# A minibinder against a DUF3006 domain-containing protein from Caryophanon

Target sequence: MPLTEYTLDRYEHDYAIFLKRPEECEQLLVHRSEMLGTAQAGDICTVIPQNGKFIVQVLSNKTKQVQHQAEDLLAKLRNKKKRT

Starting binder sequence: NEEEEEEDEKKRRYRMRLKKEIRSLMEKLEELAPESGSDSDDLEFIDVAEDALSEDDDDNTEVLRVVLRILRQIIERLKRQ

Here is the predicted structure of the unmutated complex.
Amino acid sequence: MPLTEYTLDRYEHDYAIFLKRPEECEQLLVHRSEMLGTAQAGDICTVIPQNGKFIVQVLSNKTKQVQHQAEDLLAKLRNKKKRT
Amino acid sequence: NEEEEEEDEKKRRYRMRLKKEIRSLMEKLEELAPESGSDSDDLEFIDVAEDALSEDDDDNTEVLRVVLRILRQIIERLKRQ
């Protein structure tokens, strides 16, 4: 069974809000005091519940891939405007 | 199919939330930039964000998320100055 991946959408007050990939229709809220590991908004992570806490690990390679893909899309938008 | 329609509705709501947050951060960037001596590239990104917001495409969620990420990075940088 593959590990479930989440996108860290944002922090609100004392909660990290994760969106279950790939649909990102379901939220997982993790209180910061129960969070083991660090992540920034936009990071793609595994989130594993253990002993009343949540182990968060950033998937650096996948995070970089998504960032690169999106930067390519943004560059396409800028080039479209520039050529007009 | 009720399950597919429910998922589509949730995705639509999420995209609207992303757009709302992006607009909020664009407003904040305009407030911070004059006072913090920001780069011209920072203000130029507002044009990129506006283009992303104007796209009426169901597949633009990844673009919106990256726009939001970059806006958050710019604002964090300006707050440190």
């Amino acid at each position: 069974m593959p590990l479930t991946e989440y996108t860290l959408d944002r922090y609100e007050h004392d909660y990290a809000i994760f969106l279950k990939r790939p649909e990102e229709c379901e939220q997982l809220l993790v209180h910061r005091s129960e969070m083991l590991g660090t992540a920034q908004a936009g990071d793609i992570c595994t989130v594993i519940p253990q002993n009343g806490k949540f182990i968060v690990q950033v998937l650096s390679n996948k995070t970089k891939q998504v960032q690169h893909q999106a930067e390519d899309l943004l560059a396409k938008l800028r080039n479209k405007k520039k050529r007009t | 199919n009720e399950e597919e329609e429910e998922e589509d509705e949730k995705k639509r709501r999420y995209r609207m939330r992303l757009k709302k947050e992006i607009r909020s951060l664009m407003e904040k960037l305009e407030e911070l930039a004059p006072e913090s001596g920001s780069d011209s590239d920072d203000l130029e990104f507002i044009d990129v964000a506006e283009d992303a917001l104007s796209e009426d495409d169901d597949d633009n969620t990844e673009v919106l998320r990256v726009v939001l990420r970059i806006l958050r990075q710019i604002i964090e940088r300006l707050k440190r100055q």

The site on the target comprised a helix running from Val66 to Lys81, strands bearing Thr7, Asp9, Arg10 and Leu19, a loop from Arg21 to Cys25, and the region around Ala41. The starting binder, an 81-residue chain with three helices, could not be placed on the target with confidence. Each mutant was compared with its parent, the best design up to that point. All structures and binding outcomes described here were computed, not measured.

## Helix 3 and the end of helix 2

The first mutant carried Arg65Ser in binder helix 3, where the arginine had no assignable partners because the complex was uncertain. The replacement likely disfavored complex formation. The mutant could not be placed reliably either, so no contact accounted for the difference, and the starting design remained the parent.

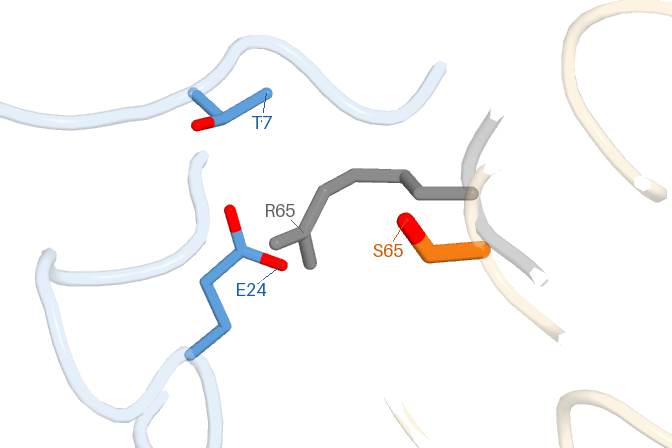
Arg65Ser near target Thr7 and Glu24, with the old side chain in gray, the new one in orange and target residues in blue. In every panel, a dashed line is a polar contact in that particular model; a bond that most other predictions lack is treated as absent in the text.

Ala52Leu + Thr61Val + Glu62Asp was examined next, altering one position in helix 2 and two in helix 3, all without defined contacts. Predicted binding was enhanced, and this mutant became the parent. The binder now had a credible position, with its Leu52 against target Leu77, its Asp62 against target Val66 and its Val61 grazing target Glu24. Added nonpolar surface may have helped it settle on the target helix, although no single replacement could be credited.

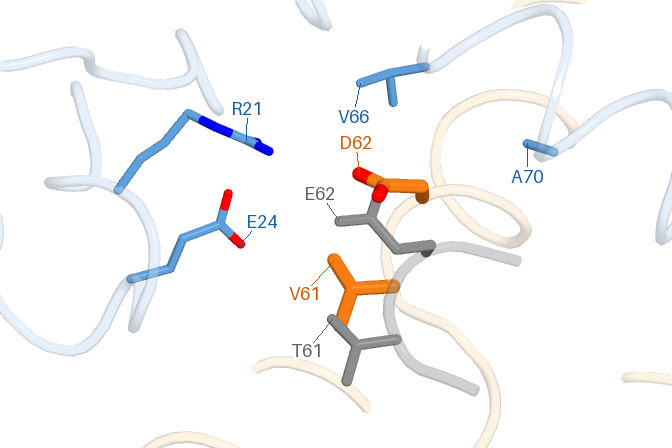
Glu62Asp and Thr61Val with target Arg21, Glu24, Val66 and Ala70.

The binder's own Val66, in helix 3, rested on target Gln67, Ala70 and Leu74. Once Val66Tyr was made, the binder was expected to grip the target more tightly than its parent did. The tyrosine kept those neighbors and also reached target Glu71, forming a hydrogen bond with it, while binder Arg69 gained a hydrogen bond to the backbone of target Ala41. The larger ring probably covered more of the helix while presenting its hydroxyl to a polar edge. Tyr66 was carried forward.

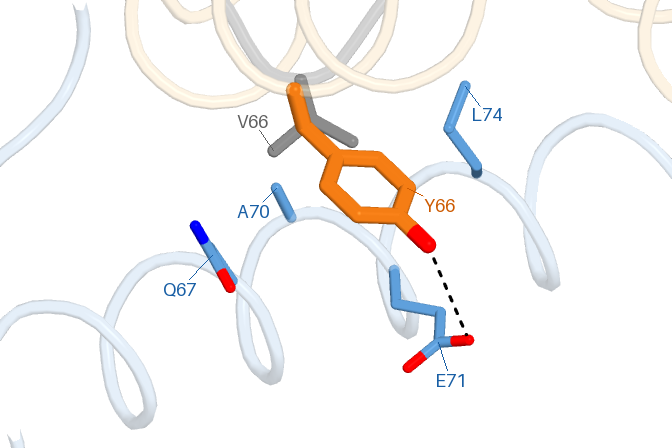
Val66Tyr with target Gln67, Ala70, Glu71 and Leu74.

## Helix 2 near target Leu77 and Lys81

Asp51Ala removed a helix 2 carboxylate that lay against target Lys81 in a salt bridge. The mutant was predicted to bind about as avidly as the parent, which was retained. The alanine touched target Leu77 instead, and binder Val48 met target Leu74. Either the salt bridge was worth little, as is common for exposed ion pairs, or the new nonpolar contacts offset its loss.

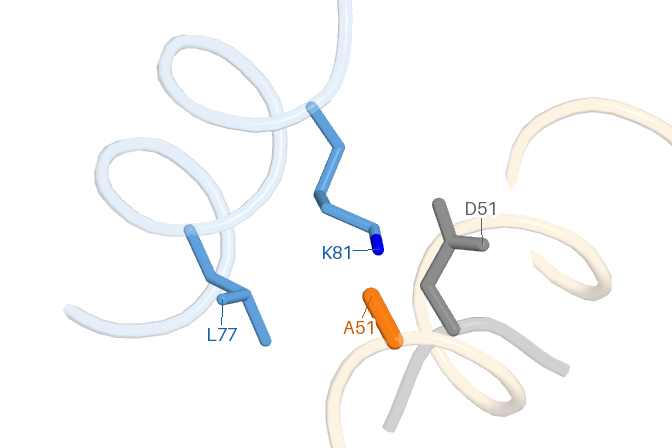
Asp51Ala with target Leu77 and Lys81.

In the parent, neighboring Leu52 made only light contact with target Leu77. Edited by Leu52Phe, the binder was modelled to bind about as strongly as before. The ring lay on both target Leu74 and Leu77, and binder Val48 again reached Leu74, but binder Tyr66 lost its hydrogen bond to target Glu71. Gain and loss may have cancelled, and the leucine stayed.

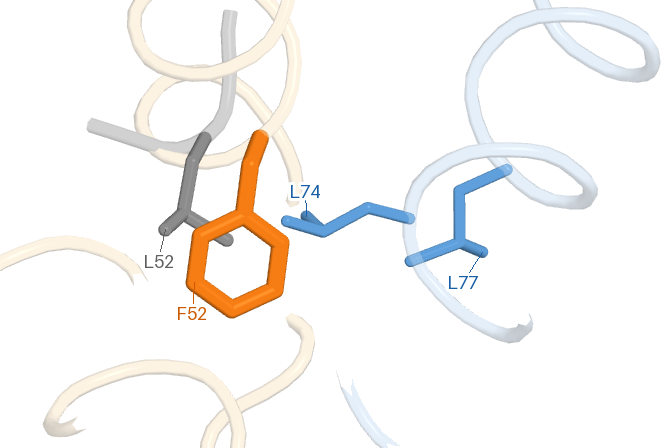
Leu52Phe with target Leu74 and Leu77.

## Helix 3 and the approach to it

Asp51Ala + Asp58Glu + Arg69Thr combined the alanine just described, in place of the partner of target Lys81, with changes in a loop and in helix 3. Binder Asp58 had no stable partner, whereas Arg69 bonded to the backbone of target Ala41, formed a salt bridge with Asp43 and lay against Gln67. The combination likely disfavored complex formation and was discarded. Ala51 still touched target Lys81 and Glu58 found no partner, while Thr69 only brushed target Ala41. Since Asp51Ala alone had been neutral, losing the arginine's contacts was a plausible cause, though this mutant did not isolate it.

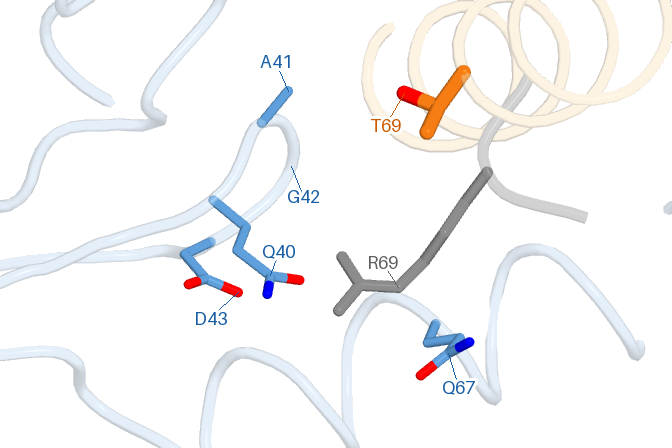
Arg69Thr with target Gln40, Ala41, Gly42, Asp43 and Gln67.

Gln73Lys was examined further along helix 3, where the glutamine had no persistent contact with the target. Predicted binding was essentially unaffected, and the parent was kept. The lysine also stayed clear of the target, so its charge presumably had nothing to act on.

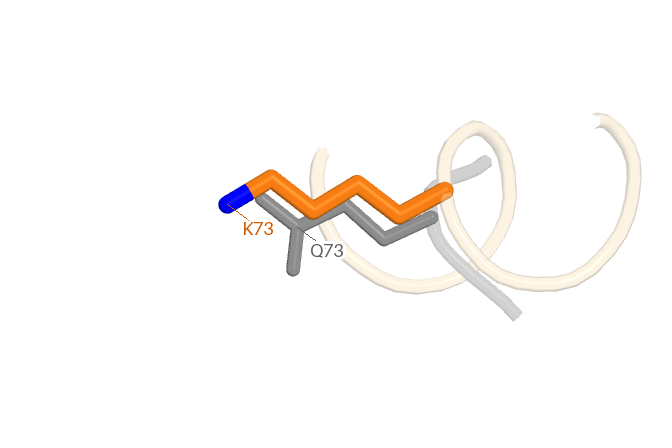
Gln73Lys, with no target residue close enough to be drawn.

Binder Val63, also in helix 3, sat on a nonpolar patch formed by target Ala70, Leu73 and Leu74. With Val63His, the binder was expected to hold the target far more loosely than the parent did. No reliable arrangement of the complex remained, and the mutant was rejected. A bulkier, polar imidazole probably could not be buried where the compact valine had fitted.

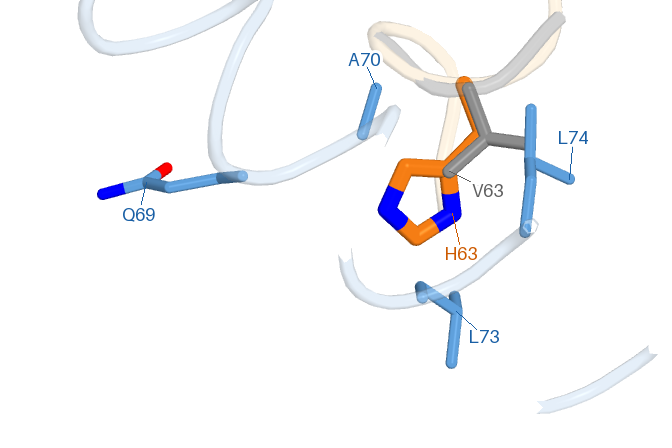
Val63His with target Gln69, Ala70, Leu73 and Leu74.

Val61Gln + Asp62Val changed the start of helix 3, where the valine had grazed target Glu24 and the aspartate had rested on target Val66. This mutant was predicted to bind much less avidly and was also set aside. Its position on the target became uncertain, leaving no contacts to interpret. Exchanging the polar and nonpolar character of these neighbors may have mismatched the surface, but their effects could not be separated.

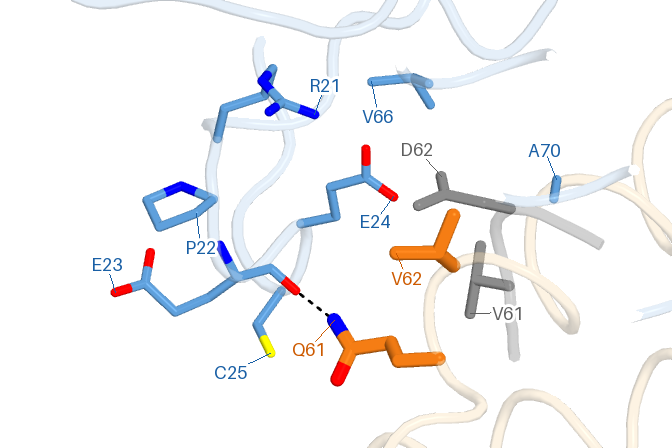
Asp62Val and Val61Gln with target Arg21 to Cys25, Val66 and Ala70.

## Contacts with the target's strands, loops and helix

Tyr14Phe + Asp62Ala removed the hydroxyl of a helix 1 tyrosine that hydrogen-bonded to target Asp9 and lay against Asp9 and Leu19, along with the aspartate beside target Val66. So edited, the binder was modelled to bind much less strongly, and the parent stood. The interface had shifted: Phe14 lay on target Glu24 and Cys25, Ala62 scarcely reached Glu24, and binder Arg65 took over Asp9 and Leu19. Either replacement could have been responsible, although this was the second large predicted loss in a mutant lacking Asp62.

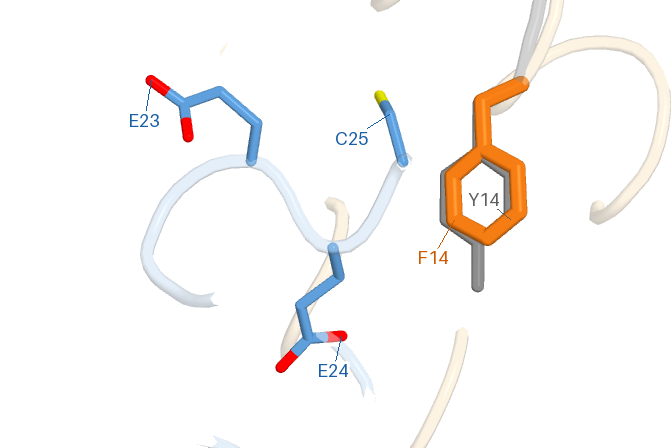
Tyr14Phe with target Glu23, Glu24 and Cys25, the old binder laid onto the new pose.

Phe45Val + Asp51Tyr altered two helix 2 residues, the phenylalanine that had rested on target Leu74 and the aspartate paired with target Lys81. The pair likely disfavored complex formation to a large degree and was not adopted. The binder could no longer be positioned with confidence. Less cover over Leu74, crowding by the tyrosine, or both might explain this; loss of the Asp51 charge alone seemed insufficient, since alanine had been tolerated.

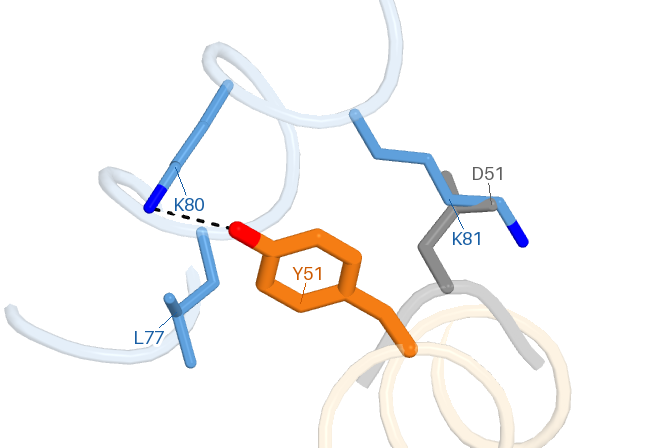
Asp51Tyr with target Leu77, Lys80 and Lys81.

Tyr14Ser was then examined alone, taking away the helix 1 ring that had contacted target Asp9 and Leu19. Predicted binding was diminished, so the tyrosine was kept. The serine hydrogen-bonded to the backbone of target Glu23, binder Arg65 formed a salt bridge with target Asp9, and binder Glu7 and Lys11 left target Cys25. In this background, the rearranged contacts apparently did not repay the loss of the ring.

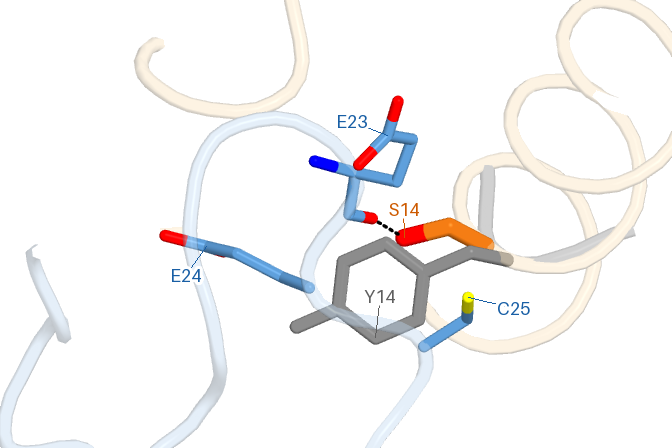
Tyr14Ser with target Glu23, Glu24 and Cys25, the old binder laid onto the new pose.

Arg69Thr was likewise made alone, removing the helix 3 side chain that reached target Ala41, Asp43 and Gln67. The binder was then expected to grip the target more loosely than the parent, which remained in place. The short, neutral threonine made no lasting contact. With the rest of the sequence unchanged, nothing seemed to compensate for the arginine's hydrogen bond and salt bridge.

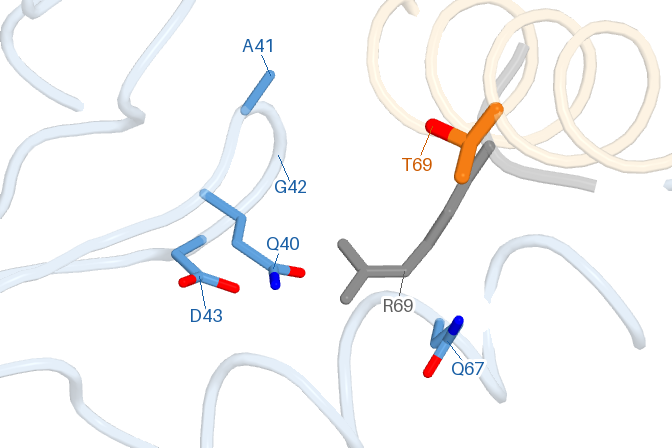
Arg69Thr with target Gln40, Ala41, Gly42, Asp43 and Gln67.

## Helix 2 near target Leu74 and Arg78

Binder Glu44 lay along target Arg78 and formed a salt bridge with it. The Glu44Trp mutant was predicted to bind less avidly than the parent and was dropped. The tryptophan still touched Arg78, but without a complementary charge, suggesting that the ion pair was worth more here than aromatic contact.

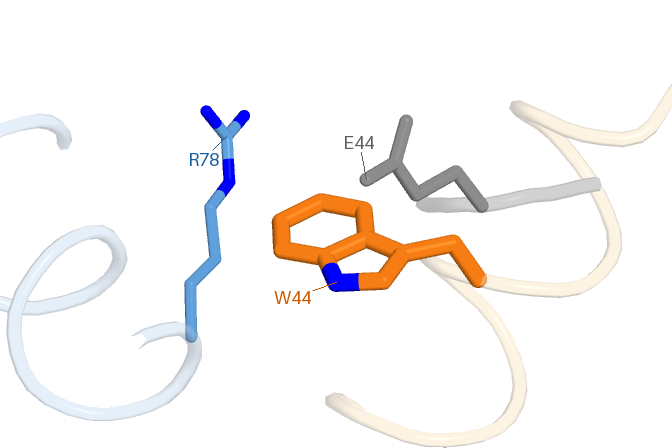
Glu44Trp with target Arg78.

Next to it, binder Phe45 rested on target Leu74. Given Phe45Tyr, the binder was modelled to bind less strongly, and the phenylalanine was retained. The tyrosine had no consistent contact with the target, although binder Val48 reached Leu74. Its hydroxyl may have been hard to accommodate in nonpolar surroundings, turning the ring away.

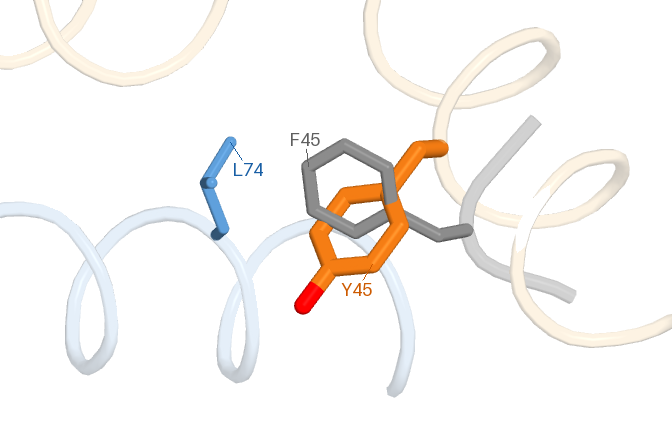
Phe45Tyr with target Leu74.

## Helices 1 and 3 beside the target loops

Tyr14Ser + Arg69Thr removed both the tyrosine on target Asp9 and Leu19 and the arginine at target Ala41, Asp43 and Gln67. The combination likely favored complex formation by a large margin, although each replacement alone had been detrimental, and it became the parent. Ser14 now hydrogen-bonded to the backbone of both target Glu23 and Glu24, while Thr69 skimmed target Ala41 and Gly42. Binder Val48, Val61 and Arg65 settled against target Leu74, Glu24 and Asp9, respectively. Binder Arg17 also moved away from the like charge of target Arg10, as it had with Tyr14Ser alone. The contacts did not fully explain the reversal; perhaps either long side chain held the binder near its earlier position, and shortening both allowed a closer fit.

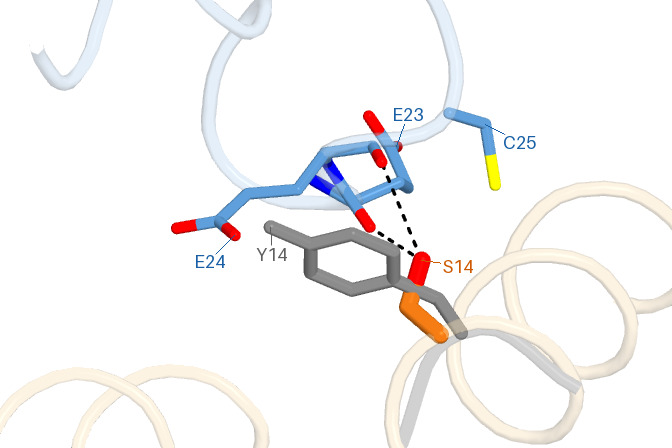
Tyr14Ser with target Glu23, Glu24 and Cys25, the old binder laid onto the new pose.

## The resulting design and the target's preferences

This double mutant was the best design overall, with a confidently modelled interface and far better predicted binding than the start. It carried Tyr14Ser + Ala52Leu + Thr61Val + Glu62Asp + Val66Tyr + Arg69Thr.

Final binder sequence: NEEEEEEDEKKRRSRMRLKKEIRSLMEKLEELAPESGSDSDDLEFIDVAEDLLSEDDDDNVDVLRYVLTILRQIIERLKRQ

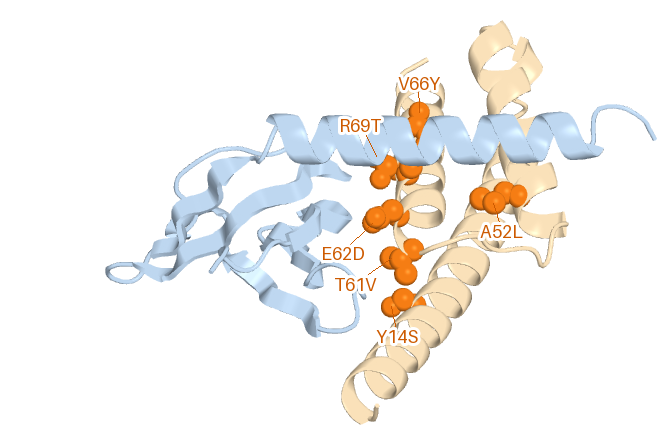
The whole final complex, with the target in pale blue, the binder in pale orange and side chains that differ from the start as orange spheres.

The predictions favored nonpolar cover over target Ala70, Leu73, Leu74 and Leu77, supplied by binder Val48, Leu52, Val63 and Val67, with Tyr66 adding a hydrogen bond to target Glu71. Position 63 preferred compact valine to histidine, and position 45 preferred phenylalanine to tyrosine, whereas position 52 accepted leucine or phenylalanine.

Around this core, the models favored complementary charge. Binder Glu44, Glu55 and Asp62 paired with target Arg78, Lys80 and Arg21, respectively, while binder Arg17, Arg65 and Arg72 engaged the acidic patch of target Asp9 and Glu24. The charge at position 51 was dispensable, and position 73 tolerated lysine. Small hydroxyl-bearing residues at positions 14 and 69 were favored only together, with Ser14 bonding to the target's loop backbone.

The changes to avoid, on these predictions, were polar bulk against the target's leucines, removal of the acid at position 44, shortening position 14 or 69 alone and, less certainly, loss of Asp62 or Arg65.